A nanobody against a bacterial copper chaperone

The starting design was a 122-residue nanobody that sat against a mostly helical patch of a bacterial copper chaperone, using all three CDRs and part of its framework.

Target sequence: MASLTVLSGLIEERHPISTRSRQVMKKQWLMAMIIGLVLAQGAWAAGKHYEMRVDGLACPFCAYGIEKKFKAIEGVEAIDVDLDKGLVSVDTGDEVTFTDEQMKQLFGDSGFTYRSMKVTPR

Starting nanobody: QVQLQESGGGSVQAGGSLTLSCAASGYTDSLDAEGWFRQAPGKENEGVAAIYIETGKATYADSVKGRFTISRDNAKDTVYLRMNSLKPEDTAIYYCASISKSSRSGSTPDYWGQGTQVTVSS

Backbone model:
């Protein structure tokens, strides 16, 4: 009894890849575009740089006290107090907004005189 | 509680040098900044120098910048004020002071020493 179960397995391997390759490449292009948009949004999420002019920064502990006050504010990322220039520099996230009235009160409560503020993107 | 003990005061000629020491004892791990204040006869108390314990950052009053140096030995919980090129105007009682990590003001010292006299004669 010769059992001829020769499977025609050679016929099934013709051109299955070309159509699936196009769909896979379309998905990879969409994923790359989505990833690119996410990275661009990440690069776009720059913060703010505030520079405040303040009079009365003559006391050495004042730098420490000012730094502590700003570090307690959510979204503050860095602070520098330059006693010689009377300059307070603060880096924040985009969501943080300081106003002149807020800064006048913050510095005034510590006995300093708030003069001005400049904000720039970073 | 924290106790602060000054030493190293005395009399010196104008142009001379003197080094003050302040040893902290008790719950010194609670401290975040230390420094020196001074009070001349008939004048208000003024800040001289401060140092951040963790980073070693130092700040100075304009009247002493370039002449005085603050430093801290963290192993001994001792802060130093090296005073060079002394002037008669530097004559005062010098007080060691410290700010705790839990201080709400951040700029008003929580602990004070007893004071040490520095006299600079012309």
């Amino acid at each position: 009894m010769a059992s001829l179960t020769v499977l025609s397995g050679l016929i099934e391997e013709r051109h299955p890849i070309s159509t699936r390759s196009r769909q896979v490449m379309k998905k990879q292009w969409l994923m790359a575009m989505i990833i690119g948009l996410v990275l661009a949004q990440g690069a776009w999420a720059a913060g703010k740089h505030y520079e405040m002019r303040v009079d009365g920064l003559a006391c050495p502990f004042c730098a420490y006290g000012i730094e502590k006050k700003f570090k307690a504010i959510e979204g503050v990322e860095a602070i520098d107090v330059d006693l010689d220039k009377g300059l307070v520099s603060v880096d924040t996230g985009d969501e943080v907004t300081f106003t002149d009235e807020q800064m006048k009160q913050l510095f005034g409560d510590s006995g300093f005189t708030y003069r001005s503020m400049k904000v720039t993107p970073r | 509680q924290v106790q602060l003990q000054e030493s190293g005061g005395g009399s010196v000629q104008a142009g001379g040098s003197l080094t003050l020491s302040c040893a902290a004892s008790g719950y010194t791990d609670s401290l975040d900044a230390e420094g020196w204040f001074r009070q001349a006869p008939g004048k208000e108390n003024e800040g001289v120098a401060a140092i951040y314990i963790e980073t070693g950052k130092a700040t100075y009053a304009d009247s002493v910048k370039g002449r005085f140096t603050i430093s801290r030995d963290n192993a001994k919980d001792t802060v130093y004020l090296r005073m060079n090129s002394l002037k008669p105007e530097d004559t005062a009682i010098y007080y060691c002071a410290s700010i705790s990590k839990s201080s709400r003001s951040g700029s008003t010292p929580d602990y004070w020493g007893q004071g040490t006299q520095v006299t600079v004669s012309s």

Residues are numbered sequentially along each chain, without an antibody numbering scheme. Nothing was measured: every structure was predicted, and each outcome reflects how the model rated that variant's interface.

The nanobody gathered around two target aromatics, F61 and Y64. Binder F37, A50, I99 and P109 surrounded the first, while D32, A33, Y52 and I99 lay against the second. Binder Y52 and K57 held target E67 through a hydrogen bond and a salt bridge, and the CDR3 backbone at K101 and S103 hydrogen-bonded to target K68. Binder T59 rested on target P60 and L83. Target D84 paired with framework K65 but also lay near the like charge of framework D62.

The first mutant carried T59->L in CDR2, and predicted binding was improved. The threonine had hydrogen-bonded to the backbone of target P60. Leucine gave up that bond while staying against P60 and L83, which suggests that this nonpolar patch gains more from extra hydrocarbon than from a hydroxyl. This became the working design.

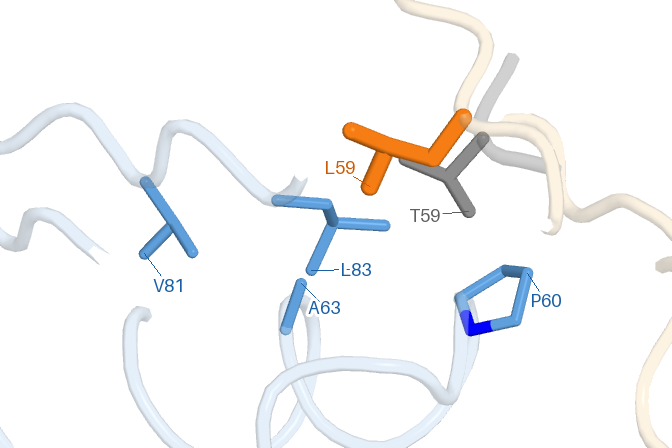
T59->L beside target P60, A63, V81 and L83, with the old side chain in gray, the new one in orange and the target's residues in blue. These views use one predicted model apiece and draw its polar contacts as dashes; the discussion ignores those that don't recur across predictions.

With D32->K, E34->R and S107->I, predicted binding was weaker. The lysine lost the aspartate's hydrogen bond and packing with target Y64, while position 34 stayed at the fringe of target F61. The nanobody also docked differently: S107 had grazed target F61, C62 and G65, but the isoleucine lay against P60, A63, E67, V81 and L83. With the whole pose altered, no single change could be blamed, and none was kept.

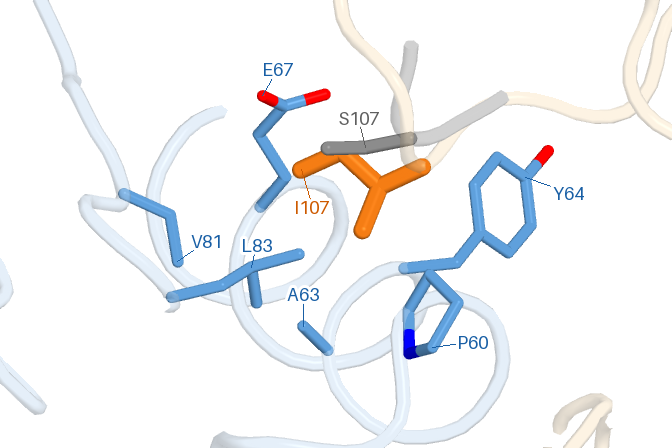
S107->I near target P60, A63, E67, V81 and L83, with the old binder laid onto the new pose.

Combining K57->G, A97->D and S107->N had a strongly negative predicted effect. The model could not place this mutant with confidence, so only the old contacts offered clues. Binder K57 had formed salt bridges with target E67 and D80, which glycine cannot do. Binder A97 and S107 had both skirted target F61, and a carboxylate at 97 may have been costly beside that ring.

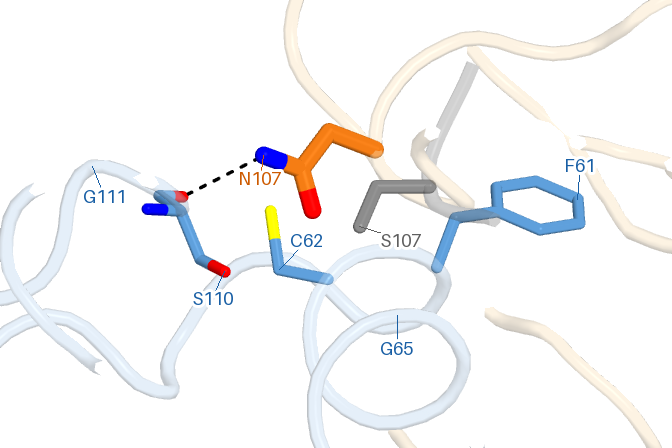
S107->N with target F61, C62, G65 and S110.

The next mutant brought A33->V, Y52->W and S105->D, and predicted affinity increased. Valine kept the alanine's contact with target Y64 and reached F61 as well. Tryptophan retained the tyrosine's contacts with target Y64 and E67, including the hydrogen bond to E67, and added A63. The aspartate only brushed target G65 and K68, and binder P109 eased away from F61. Fuller packing at 33 and 52 was the likeliest explanation, though neither was tested alone. All three changes entered the working design.

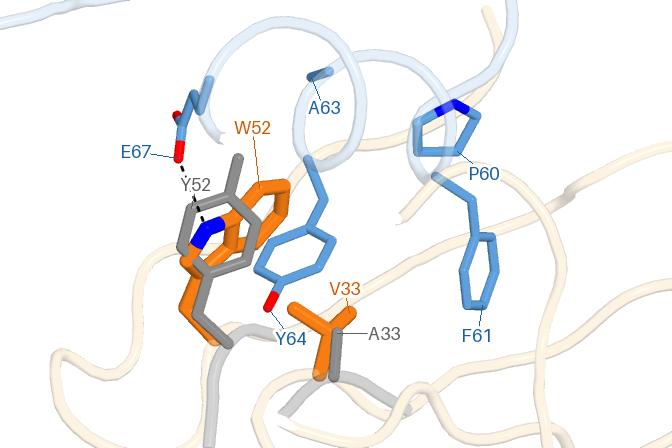
Y52->W and A33->V with target P60, F61, A63, Y64 and E67.

For K57->E, L59->F and I99->Y, predicted binding was sharply reduced. The salt bridge from binder 57 to target E67 gave way to a carboxylate close to both E67 and D80. The new aromatics kept their predecessors' partners, with phenylalanine adding target A63, while framework K65 lost its packing against target D84. Charge repulsion was the most obvious suspect, although the larger rings could have contributed.

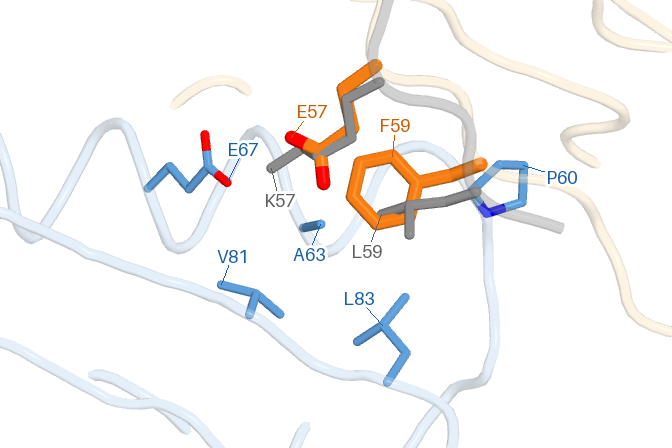
L59->F and K57->E with target P60, A63, E67, V81 and L83.

K57->S, made alone, was expected to hurt binding. Serine, short and uncharged, made no lasting contact where lysine had paired with target E67. This isolated change was good evidence that the model valued a long, positive side chain here, and K57 stayed.

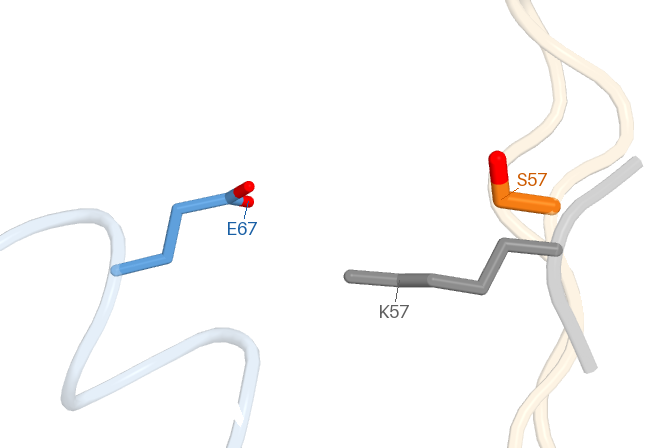
K57->S beside target E67.

When E34->D, S102->A and S103->K were made together, predicted affinity decreased. Binder 103 lost its backbone hydrogen bond to target K68 and lay against Y64 instead, and 102 lost its faint touch on K68. Position 34 remained marginal. Binder S107 gained hydrogen bonds to the target backbone at F61 and G65, and P109 returned to F61, but these did not compensate. The altered backbone bonding suggested that CDR3 had rearranged.

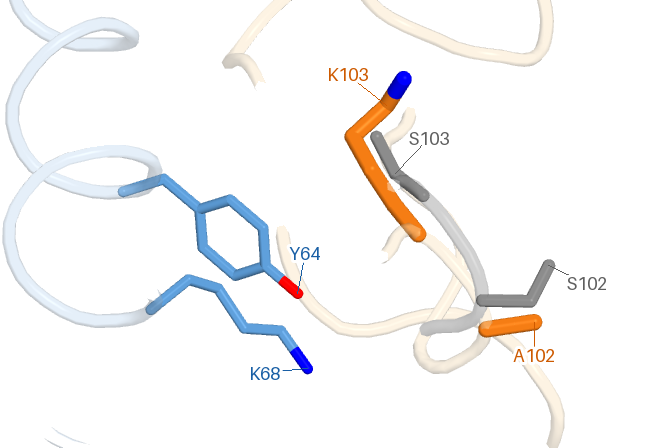
S103->K and S102->A with target Y64 and K68.

The mutant with E34->M, W52->R and S107->V gave much weaker predicted binding. Arginine formed a salt bridge with target E67 but lacked the tryptophan's contact with A63. Target Y64 changed partners, losing binder D32 and I99 and gaining A50, K57 and L59. The valine met target C62, and the methionine hardly engaged. A new charge pair apparently could not make up for the disturbed arrangement around Y64.

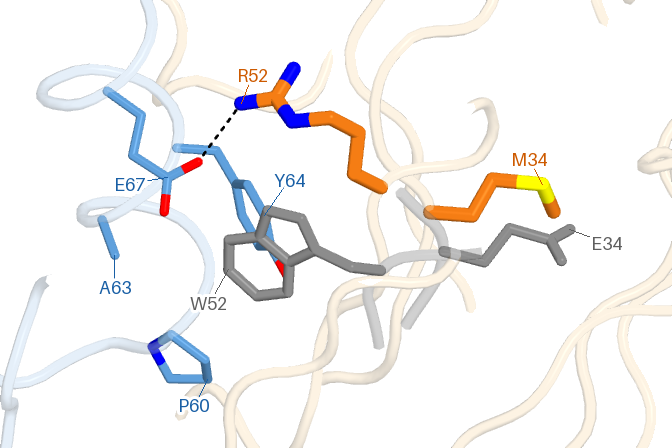
W52->R and E34->M with target P60, A63, Y64 and E67.

E34->D, I99->T and P109->R came next, and predicted affinity fell steeply. No reliable docking emerged. Binder I99 had spanned target F61 and Y64, with E34 and P109 at the edge of F61. Shrinking that hydrophobic side chain while replacing a nearby proline with a large charged residue plausibly spoiled the seat for the phenyl ring.

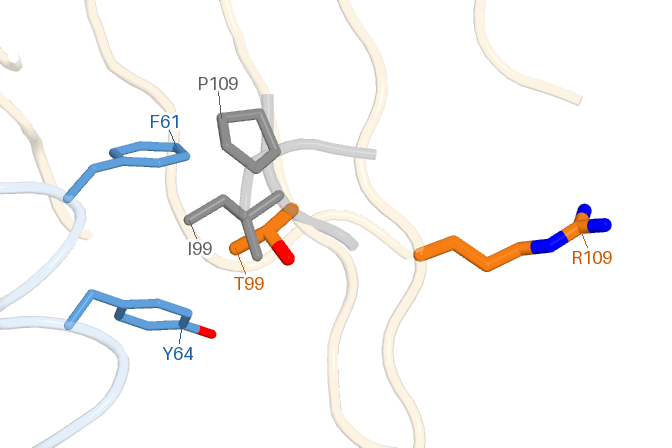
I99->T and P109->R with target F61 and Y64.

The predicted effect of D32->V, E34->Y and S107->T was negative. Valine still lay against target Y64 but could not accept the hydrogen bond the aspartate had made. The tyrosine stayed peripheral, the threonine settled on target G65, and binder A97 and P109 closed in on F61. Since packing was gained, the lost polar bond was a reasonable explanation, though the bulk at 34 could not be excluded.

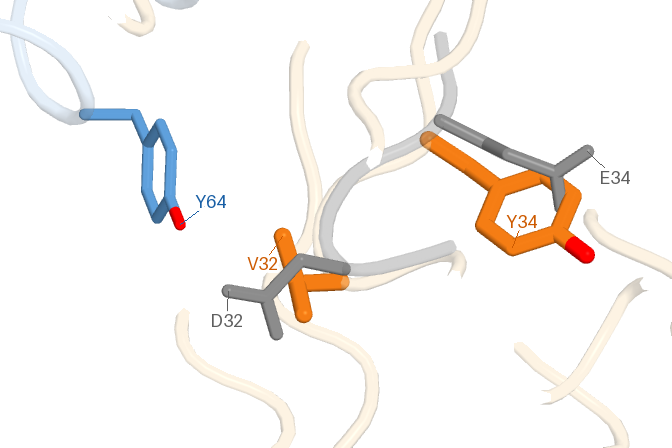
D32->V and E34->Y with target Y64.

Another mutant combined W52->R, L59->T and S107->F, and its predicted binding was reduced. Phenylalanine spread over target C62, G65, I66, K69, S110 and F112, where serine had only grazed G65. Threonine restored the bond to the target P60 backbone but undid the earlier favorable change. Arginine paired with target E67 while approaching the like charge of K71. Binder K57 gained bonds to target Y64 and D80, yet D32 and I99 let go of Y64, as in the other R52 mutant. Costs at 52 and 59 may therefore have masked a useful ring at 107.

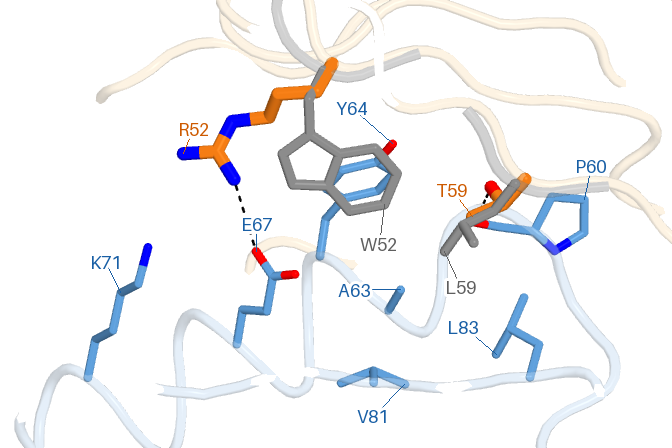
W52->R and L59->T with target P60, Y64, E67, K71 and L83.

S102->N left predicted binding essentially unchanged. The serine had only a glancing contact with target K68 and the asparagine had no persistent one, so this side chain seemed to contribute little. The working design kept its serine.

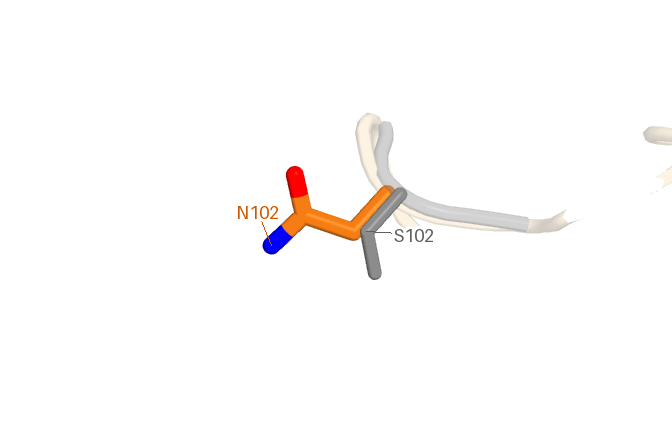
S102->N, with no target residue near enough to be drawn.

The single change A50->W was expected to hurt badly. The alanine's methyl group had sat directly against target P60 and F61, and with tryptophan there the model found no convincing complex. Most likely an indole had no room at such a close approach.

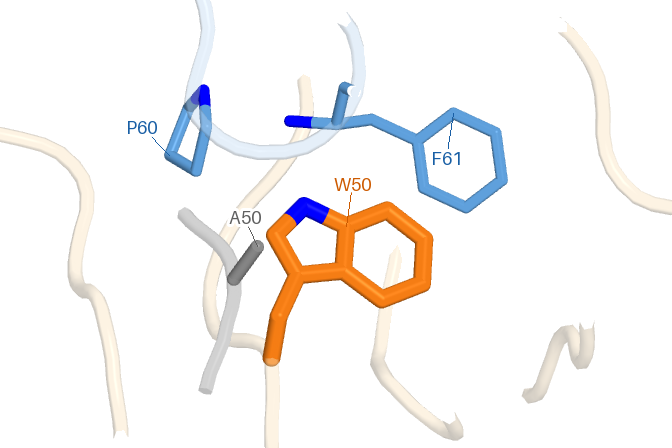
A50->W with target P60 and F61.

With G35->T, A50->Y and S100->E, predicted binding was far weaker. Again the placement was too uncertain for new contacts to be read. Binder G35 had bordered target F61, and S100 had bordered Y64 and K68. Either change could have mattered, but the result agreed with a lack of space for a ring at binder 50.

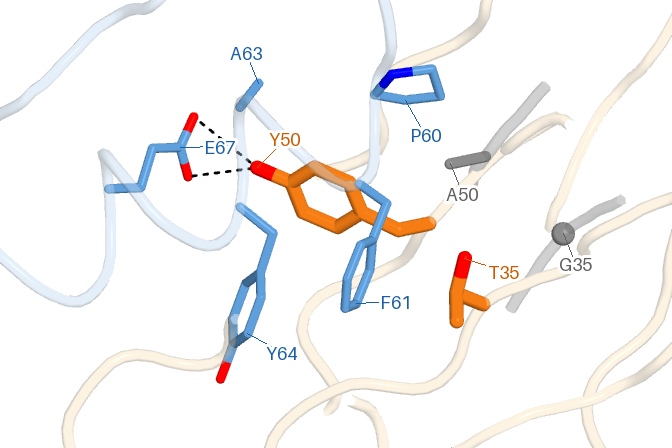
A50->Y and G35->T with target P60, F61, A63, Y64 and E67.

Predicted affinity for the W52->Y, I99->T and R104->K mutant decreased. Tyrosine kept the hydrogen bond to target E67 but lost A63, threonine kept target Y64 but lost F61, and lysine dropped a faint contact with target K68. Binder K57 picked up target D80, and P109 moved back against F61. Thinner hydrophobic packing at 52 and 99 probably outweighed those gains.

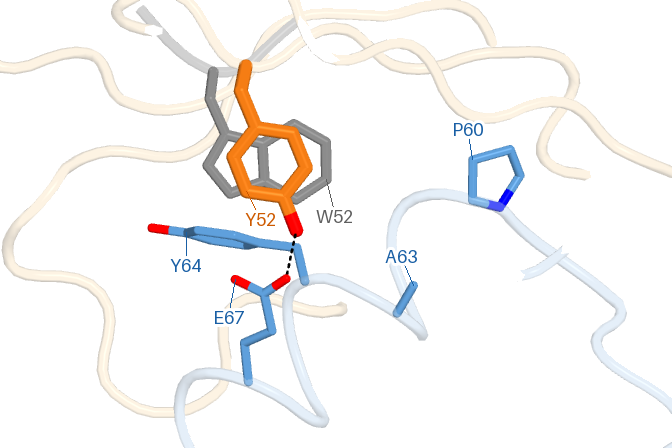
W52->Y with target P60, A63, Y64 and E67.

I53->T, T55->D and S107->Y together were expected to help. Neither 53 nor 55 held a steady target contact before or after. In place of the serine's light touch on target G65, the tyrosine covered C62, G65, I66, S110 and F112, hydrogen-bonding to S110 and the backbone of I66. Binder F37 also gained target C59. A ring with a polar tip suits such a mixed surface, so Y107 was the probable source of the gain, although it was never isolated. All three changes were carried into the working design.

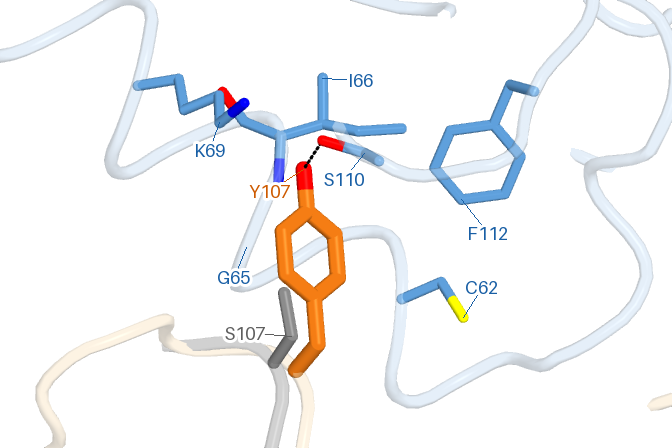
S107->Y with target C62, G65, I66, K69, S110 and F112.

G35->L, K57->H and I99->L produced a large drop in predicted affinity. The model gave no dependable binding mode. Histidine, shorter and mostly neutral, would be a poor replacement for the lysine paired with target E67. Leucine at 35 might crowd target F61, and at 99 it would reshape the surface that had met F61 and Y64. These possibilities could not be separated.

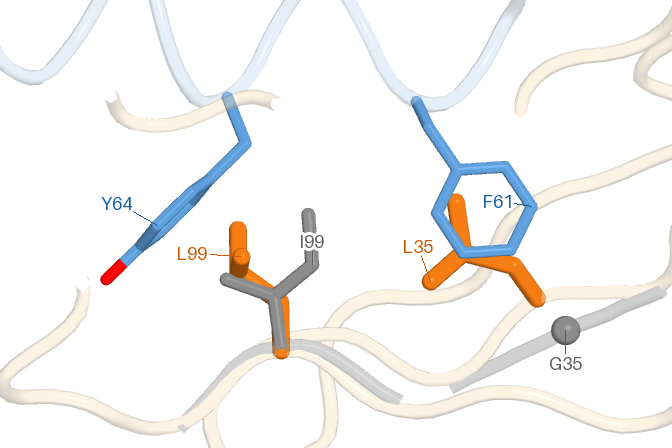
I99->L and G35->L with target F61 and Y64, the mutant laid onto the earlier design's pose.

With E34->M alone, predicted binding was about the same. Both side chains merely skimmed target F61, and removing the charge brought no evident benefit, so E34 was retained.

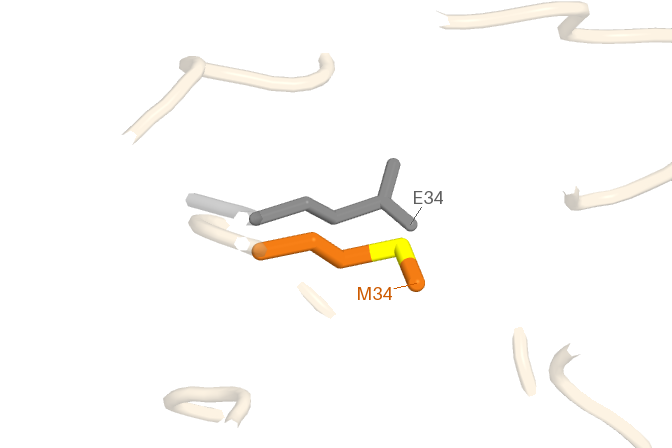
E34->M, with no target residue close enough to appear.

The best design overall carried A33->V, Y52->W, I53->T, T55->D, T59->L, S105->D and S107->Y. Its predicted binding was much stronger than that of the starting nanobody, and its interface was modelled with moderate confidence.

Final nanobody: QVQLQESGGGSVQAGGSLTLSCAASGYTDSLDVEGWFRQAPGKENEGVAAIWTEDGKALYADSVKGRFTISRDNAKDTVYLRMNSLKPEDTAIYYCASISKSSRDGYTPDYWGQGTQVTVSS

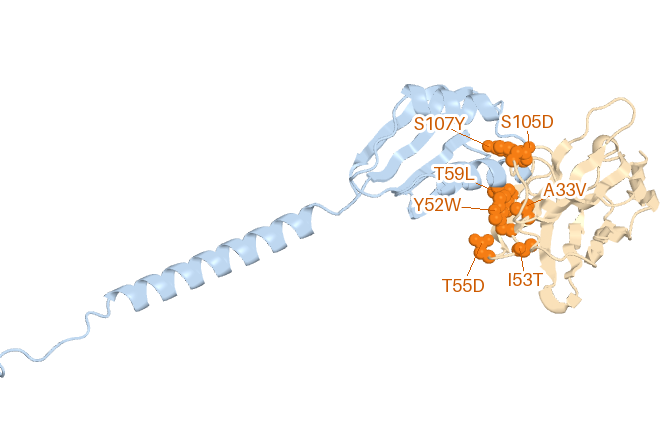
The whole final complex, with the target in pale blue, the binder in pale orange and the side chains that differ from the start as orange spheres.

The predictions favored a binder that fitted closely around target F61 and Y64, using V33, F37, W52 and I99, with a small residue at 50 and D32 hydrogen-bonding to Y64. Around that core they favored leucine at binder 59 against target P60 and L83, lysine at binder 57 opposite target E67, and a CDR3 backbone able to bond to target K68. Tyrosine at binder 107 extended the interface to target I66, S110 and F112. The preferences at 50, 57 and 59 rested on single changes, and the others were inferred from combined mutants and contacts.

The clearest things to avoid in the binder were a large ring at 50 and the loss or reversal of the charge at 57. Mutants with arginine at 52, a side chain added at 35, or a replacement for D32 or I99 also had weaker predicted binding, though always alongside other changes. The single changes at 34 and 102, on the rim of the site, made little predicted difference.